# Side-chain swaps in a minibinder against CsgH

The target was CsgH from Rhizobiaceae, a chaperone of curli-like amyloid fiber formation. Its binding site consisted mainly of β-strands and neighboring loops.

Target sequence: MNGQTILGNSSDPRIKACGVRIGGQEMATLRPFIEGAADLNGSFALSIAKQSPGGSSTTSQKNRFSEGSLGDTQVVINRPGRVRITLVVTDDAGKTLCDLDQTIELSQPMTRI

Starting 86-residue minibinder: ELLKYEDDNLTVTATADKKGKVTVIVYKDGKELFEVTHTFDIKNPKLTLTPDKKKKTYTVTAKSKDKTHTLTVKENDDGTATEYVQ

Predicted structure:
């Protein structure tokens, strides 16, 4: 299994865990998440800055969330590359629920016969 | 320049600046559902917005003299977005 979880930080007791899950073989699939209280509502901003042999790019998403879930939110990008991932999740009162700023390497896609 | 697609209660806009920063915003019932921003490594891209109502995808093609890139934004069933970048 080739999956990776990048954990974010939270000082809010309603959050058990948060971060970004990374999967996919040919392409990298990045899924932000929070886990905790089911009555959380707010917004999130996900940003991915990628550097690779083919150049650099930056993408971001902003959306609302409800019921303690970021839903099926995904970013699908090519492998390989070095990516800086930032995630900020904020409740409707303006309190930060999750903060992530990490740089990781996306491995080369496998060429199998 | 602003590209726009409207259908029923759905509005999708796509804009780009001179540096190749593309912003796609999906609105439902006049409210912003989500925003996706991606910067391609091209200058002064010419944009085309191609909706696929059946798949709920909205593809922006960004072209310059010798490069073509795509950003596909899919509206998931739960109102979140899946983004594909090439």
């Amino acid at each position: 299994m080739n999956g990776q979880t990048i954990l974010g930080n939270s000082s809010d007791p309603r959050i058990k865990a948060c971060g970004v899950r990374i999967g996919g073989q040919e392409m990298a699939t990045l899924r932000p998440f929070i886990e905790g209280a089911a009555d959380l509502n707010g917004s999130f901003a996900l940003s991915i800055a990628k550097q690779s042999p083919g150049g650099s790019s930056t993408t971001s998403q902003k959306n609302r969330f409800s019921e303690g879930s970021l839903g099926d939110t995904q970013v699908v990008i090519n492998r390989p590359g070095r990516v800086r991932i930032t995630l900020v999740v904020t409740d409707d009162a303006g309190k930060t629920l999750c903060d992530l700023d990490q740089t990781i390497e996306l491995s080369q896609p496998m060429t199998r016969i | 320049e602003l590209l726009k697609y409207e259908d029923d209660n759905l509005t999708v806009t796509a804009t780009a600046d001179k540096k190749g920063k593309v912003t796609v915003i999906v609105y439902k019932d006049g409210k912003e559902l989500f925003e996706v921003t991606h910067t391609f490594d091209i200058k002064n891209p010419k944009l085309t917005l191609t909706p696929d109502k059946k798949k709920k995808t909205y593809t922006v093609t960004a072209k310059s003299k010798d490069k073509t890139h795509t950003l596909t934004v899919k509206e998931n069933d739960d109102g979140t977005a899946t983004e594909y970048v090439q």

Binder strand 4 paired with target Thr58 to Lys62, and strand 8 with target Gln74 to Val76. Binder Asn76, Asp78 and Thr80 met the target loop around Asp72. Below, residues belong to the binder unless assigned to the target.

Every structure and binding outcome described here was computed rather than measured. Each step started from the best design so far, and only improvements were kept.

## Step 1: Glu35→Arg and Thr37→Ser

Predicted affinity held about level with these swaps. Both strand 4 positions kept their backbone hydrogen bonds, residue 35 to target Lys62 and residue 37 to target Thr59 and Ser60. Binding through the main chain probably explained why even a charge reversal was tolerated.

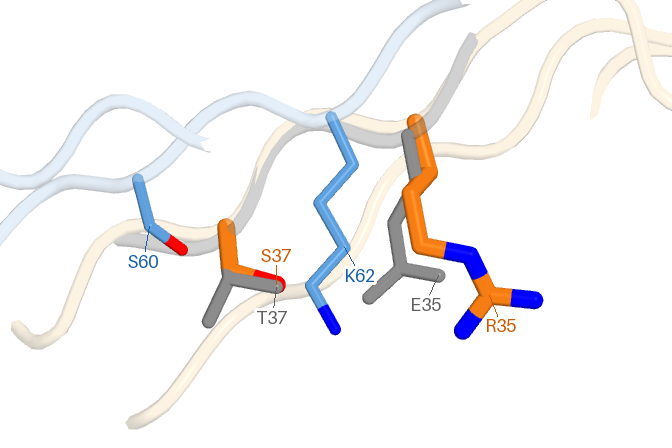
Glu35→Arg and Thr37→Ser with target Ser60 and Lys62; old side chains are gray, new ones orange and target residues blue. In every panel, a dashed line is a polar contact in that particular model; a bond that most other predictions lack is treated as absent in the text.

## Step 2: Thr37→Ser and Asp78→Tyr

This pair came out far behind in the prediction. Asp78 had hydrogen-bonded to the backbone of target Asp72, whereas tyrosine lay against target Gly71. The binder shifted, and residues 37, 76 and 80 lost hydrogen bonds. Since Ser37 had been tolerated before, the bulky tyrosine was the likelier cause.

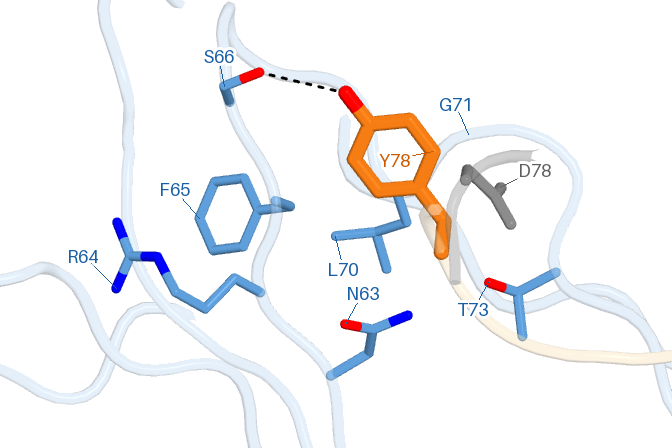
Asp78→Tyr, with the old binder overlaid on the new pose, near target Asn63, Leu70, Gly71 and Thr73.

## Step 3: Ala81→Ser and Glu83→Arg

Predicted affinity fell sharply, and the binder could not be placed reliably. Both original residues had paired strand 8 with the target backbone, and Glu83 had also hydrogen-bonded to target Thr59 and Gln61. A long, positive arginine may have fitted poorly there, although serine could have contributed.

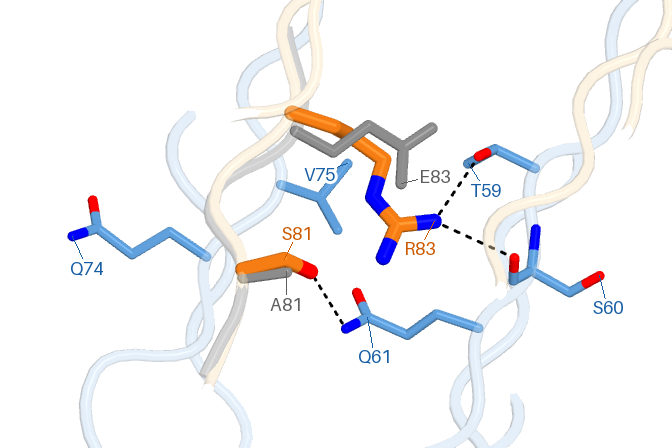
Ala81→Ser and Glu83→Arg with target Thr59, Gln61, Gln74 and Val75.

## Step 4: Glu35→Gln and Asp78→Glu

The modelled interaction got much weaker. Gln35 preserved the pairing with target Lys62. Glu78 still bonded to target Asp72 and now touched target Gly71, but Thr80 lost its hydrogen bonds to that loop. One extra methylene may have disturbed the local spacing.

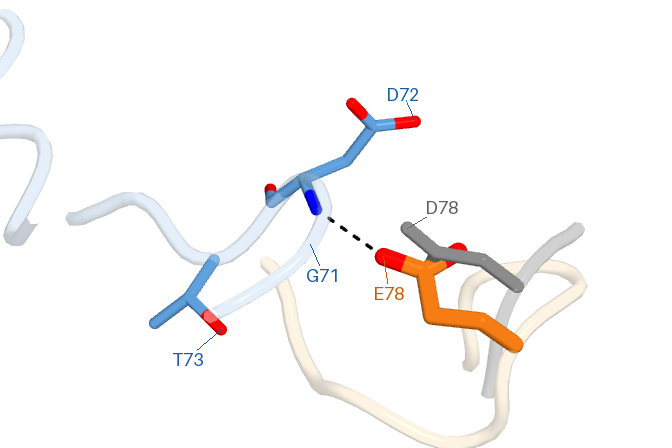
Asp78→Glu with target Gly71, Asp72 and Thr73.

## Step 5: Leu33→Lys and Glu83→Ala

The variant came out ahead in the prediction and became the best design so far. Loop residue 33 only grazed target Asn63, before and after. Ala83 gave up glutamate's side-chain contacts but stayed paired with target Gln74 and Val76. His38 gained a hydrogen bond to target Thr59 as Thr37 lost one, and the Ala81 backbone gained one to target Gln61. Removing a charge that is costly to bury may have helped, though neither swap was tested alone.

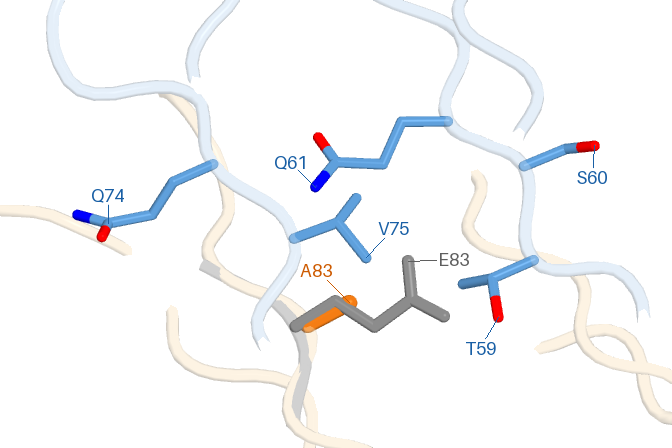
Glu83→Ala with target Thr59, Gln61, Gln74 and Val75.

## Step 6: Thr39→Gln and Ala81→Asn

With these swaps, predicted affinity fell. Gln39 remained paired with target Thr58, and Asn81 with target Gln74. Residue 81 now bonded to target Gln61 through its side chain instead of its backbone. Crowding was possible, but the contacts gave no clear explanation.

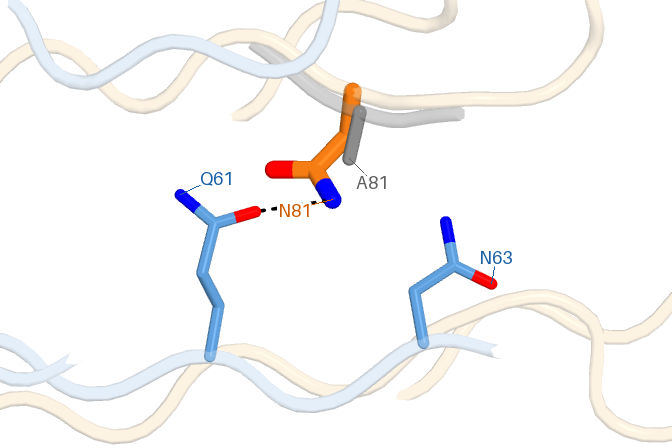
Ala81→Asn with target Gln61 and Asn63.

## Step 7: Asn76→Arg and Ala81→Arg

The prediction put this design far behind and yielded no dependable complex. Asn76, on strand 7, had hydrogen-bonded to the backbone of target Asp72, while Ala81 had sat beside target Gln61. Either site may have lacked room for arginine.

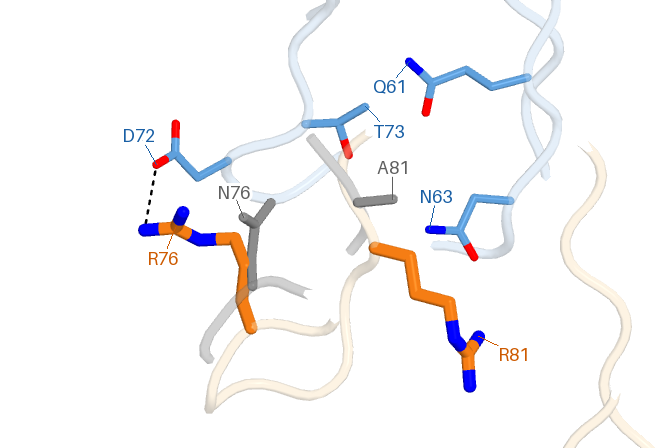
Asn76→Arg and Ala81→Arg with target Gln61, Asn63, Asp72 and Thr73.

## Step 8: Glu32→Asp and Ala81→Gly

Predicted affinity rose, and both swaps were carried forward. Loop residue 32 made no lasting target contact in either form, and glycine kept alanine's backbone bonds to target Gln61 and Gln74. The contacts did not explain the gain.

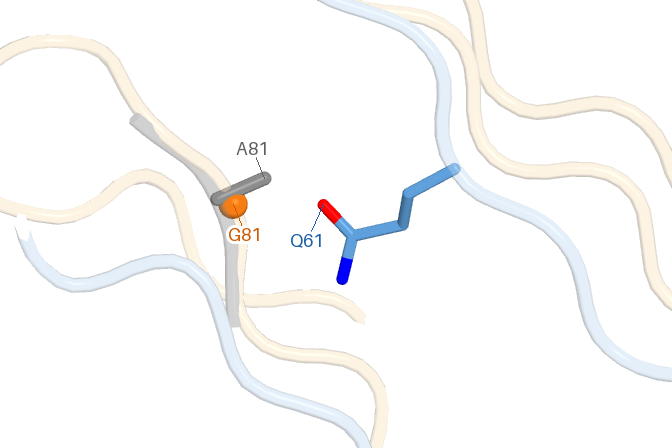
Ala81→Gly with target Gln61.

## Step 9: Lys33→Met and Thr80→Ile

A large fall in predicted affinity followed, leaving the binding mode uncertain. Lys33 had been peripheral, but Thr80 had rested against target Thr73 and hydrogen-bonded to the backbone of target Asp72. Isoleucine is similarly branched but has no hydroxyl, a plausible reason for the loss.

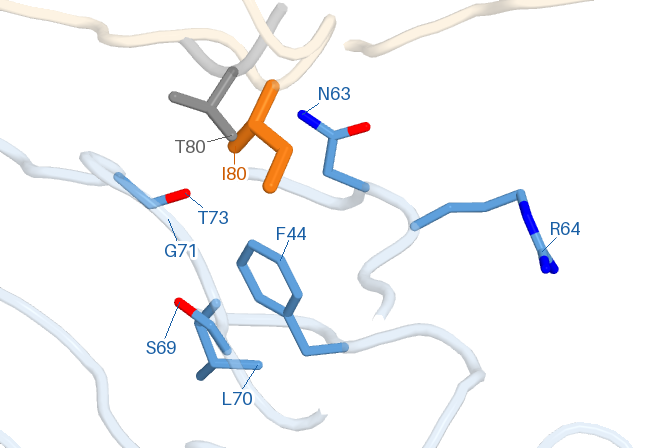
Thr80→Ile with target Asn63, Leu70, Gly71 and Thr73.

## Step 10: Asp78→Gln and Val85→Ile

Here the modelled interaction got weaker. Ile85, on strand 8, matched valine's contacts with target Thr59, Val76 and Ile77. Gln78 scarcely reached target Asp72, Thr80 lost its bond to that residue, and Gly81 came unpaired from target Gln74. This suggested that the loop swap had loosened the adjoining strand.

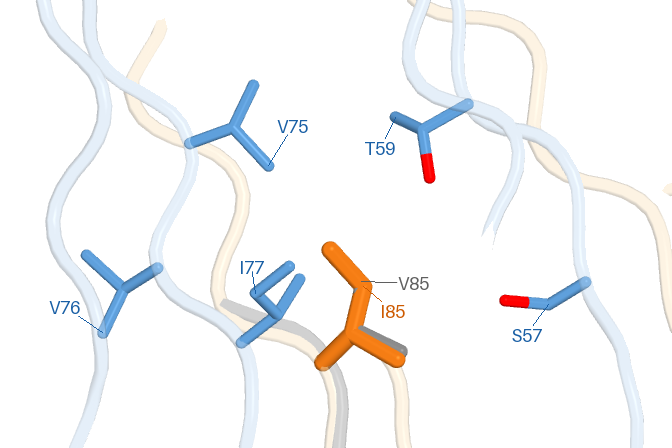
Val85→Ile with target Thr59, Val76 and Ile77.

## Step 11: Val36→Ser and Phe40→Tyr

These strand 4 swaps came out behind in the prediction. Serine lost valine's packing against target Gln61, and His38 lost its bond to the backbone of target Thr58. Residue 40 stayed marginal, so the missing nonpolar bulk at 36 seemed the likelier cause.

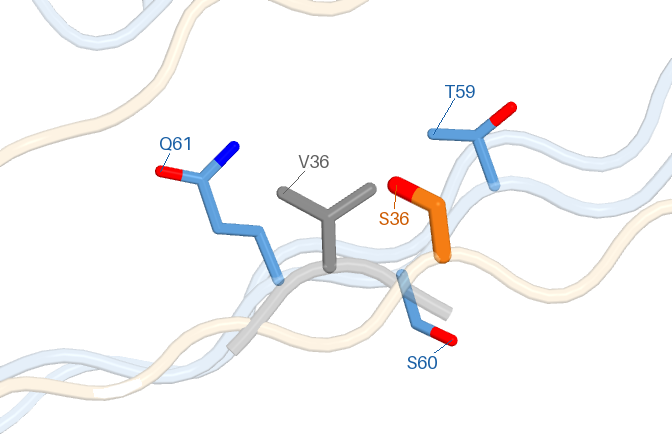
Val36→Ser with target Thr59, Ser60 and Gln61.

## Step 12: Asp78→Glu and Val85→Ala

Predicted affinity dropped steeply. Glu78 kept the hydrogen bond to target Asp72 but leaned against target Gly71 instead. Ala85 remained paired with target Val76 while losing valine's packing against target Thr59 and Ile77. Both the longer acid and the shorter hydrophobic side chain may have cost fit.

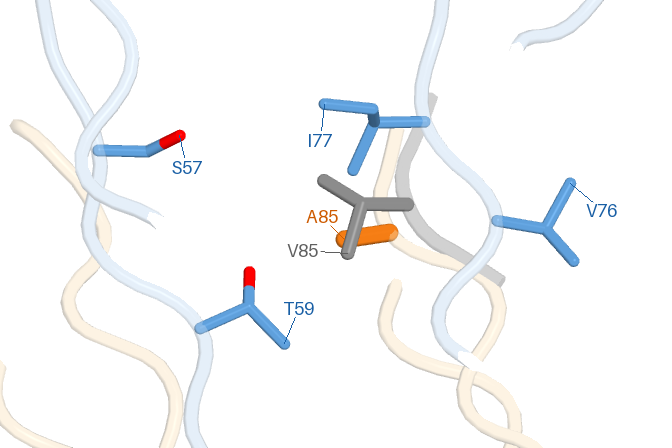
Val85→Ala with target Ser57, Thr59, Val76 and Ile77.

## Step 13: Thr82→Val and Ala83→Leu

The modelled interaction was essentially unchanged, so neither swap was kept. Val82 lay against target Gln74 as threonine had, suggesting that the hydroxyl was dispensable. Leu83 added packing against target Thr59 and Val75, perhaps offset by Asn76 and Asp78 sitting less snugly against target Asp72.

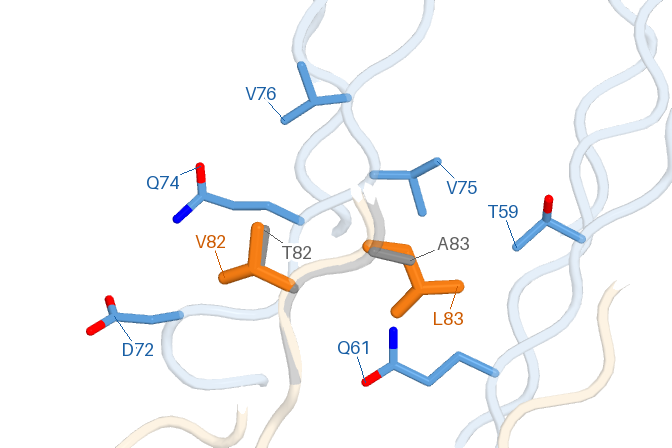
Thr82→Val and Ala83→Leu with target Thr59, Asp72, Gln74 and Val75.

## Step 14: Asp78→Glu and Gly81→Tyr

In the prediction, this pair came out behind. Glu78 again reached target Gly71, Tyr81 lost the backbone bond to target Gln61, and Thr80 no longer rested on target Thr73. New contacts from Phe34 to target Gln61 and from Thr37 to target Ser60 apparently did not compensate for the larger side chains.

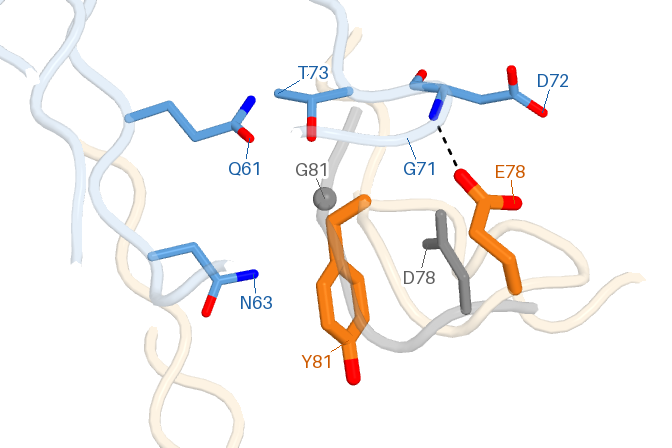
Asp78→Glu and Gly81→Tyr with target Gln61, Gly71, Asp72 and Thr73.

## Step 15: Lys33→Phe and Asp78→Thr

The modelled interaction became far weaker. Residue 33 stayed peripheral, and Glu35 gained contact with target Lys62, but Thr78 lost aspartate's hydrogen bond and packing with target Asp72. Those contacts seemingly mattered more than relieving the repulsion between neighboring acids.

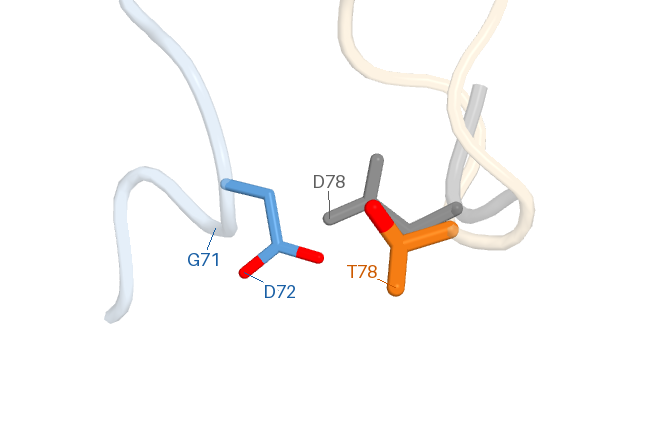
Asp78→Thr with target Gly71 and Asp72.

## Step 16: Asp41→Thr and Gly81→Ala

Predicted affinity rose, making this the best design so far. Residue 41, on strand 4, still only brushed target Ser56, but neighboring Phe40 now packed against target Ser57. Ala81 kept glycine's backbone bonds. Both new residues suit β-strands better than those they replaced, which may have steadied the pairing.

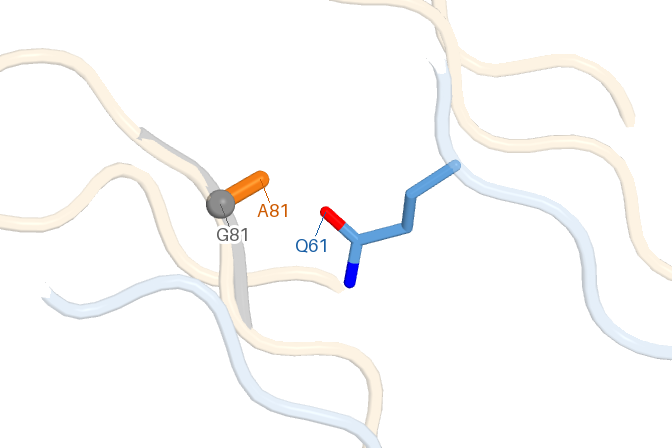
Gly81→Ala with target Gln61.

## Step 17: Ala83→Met and Val85→Thr

These swaps weakened the modelled interaction. Met83 added packing against target Thr59, and Thr85 kept valine's contacts with target Val76 and Ile77. Gly79 gained a bond to target Asn63, but Ala81 came unpaired from target Gln74. Methionine's length or a hydroxyl beside nonpolar target Ile77 may have been responsible.

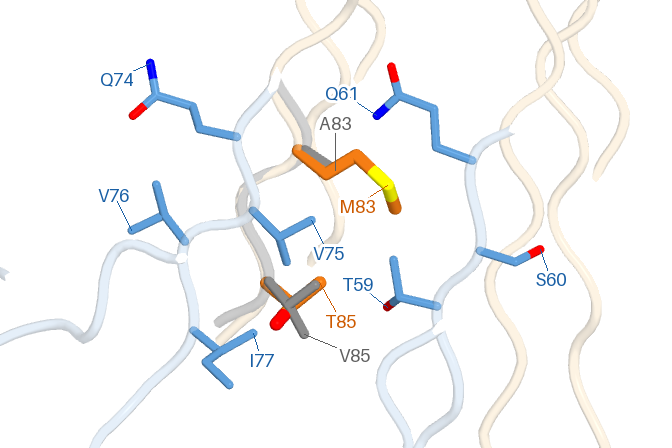
Ala83→Met and Val85→Thr with target Thr59, Gln74, Val76 and Ile77.

## The best design and what the predictions favored

The best design overall came from step 16 and stood far ahead of the start in the prediction. It carried Glu32→Asp, Leu33→Lys, Asp41→Thr and Glu83→Ala, with position 81 restored to alanine.

Final sequence: ELLKYEDDNLTVTATADKKGKVTVIVYKDGKDKFEVTHTFTIKNPKLTLTPDKKKKTYTVTAKSKDKTHTLTVKENDDGTATAYVQ

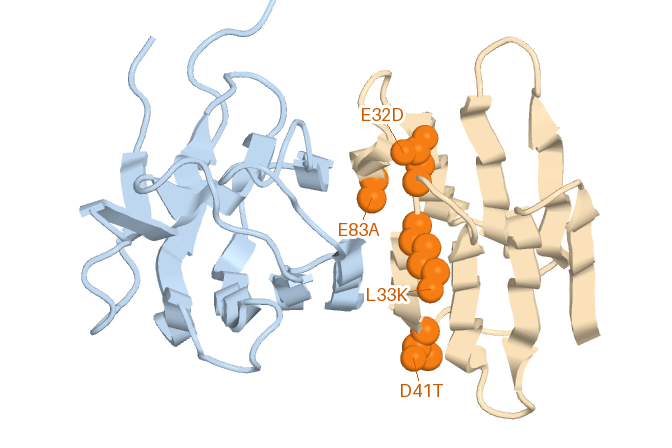
The final complex, with the target pale blue, the binder pale orange and side chains that differ from the start as orange spheres.

The predictions favored backbone pairing along two target strands, through binder residues 35, 37 and 39 on one side and 81, 83 and 85 on the other. Because swaps came in pairs, individual side-chain preferences remained inferences. Valine suited the packing positions 36 and 85, and alanine or glycine suited 81. At 83, alanine was favored and leucine tolerated. The target loop around Asp72 was best met by the short polar side chains of binder Asn76, Asp78 and Thr80, which hydrogen-bonded to its backbone.

The predictions argued against anything larger than alanine at 81, charge at 83, loss of the hydroxyl at 80, and smaller or more polar residues at 36 and 85. Most consistently, they favored keeping Asp78: despite the nearby negative charge on the target, every design that replaced it came out behind.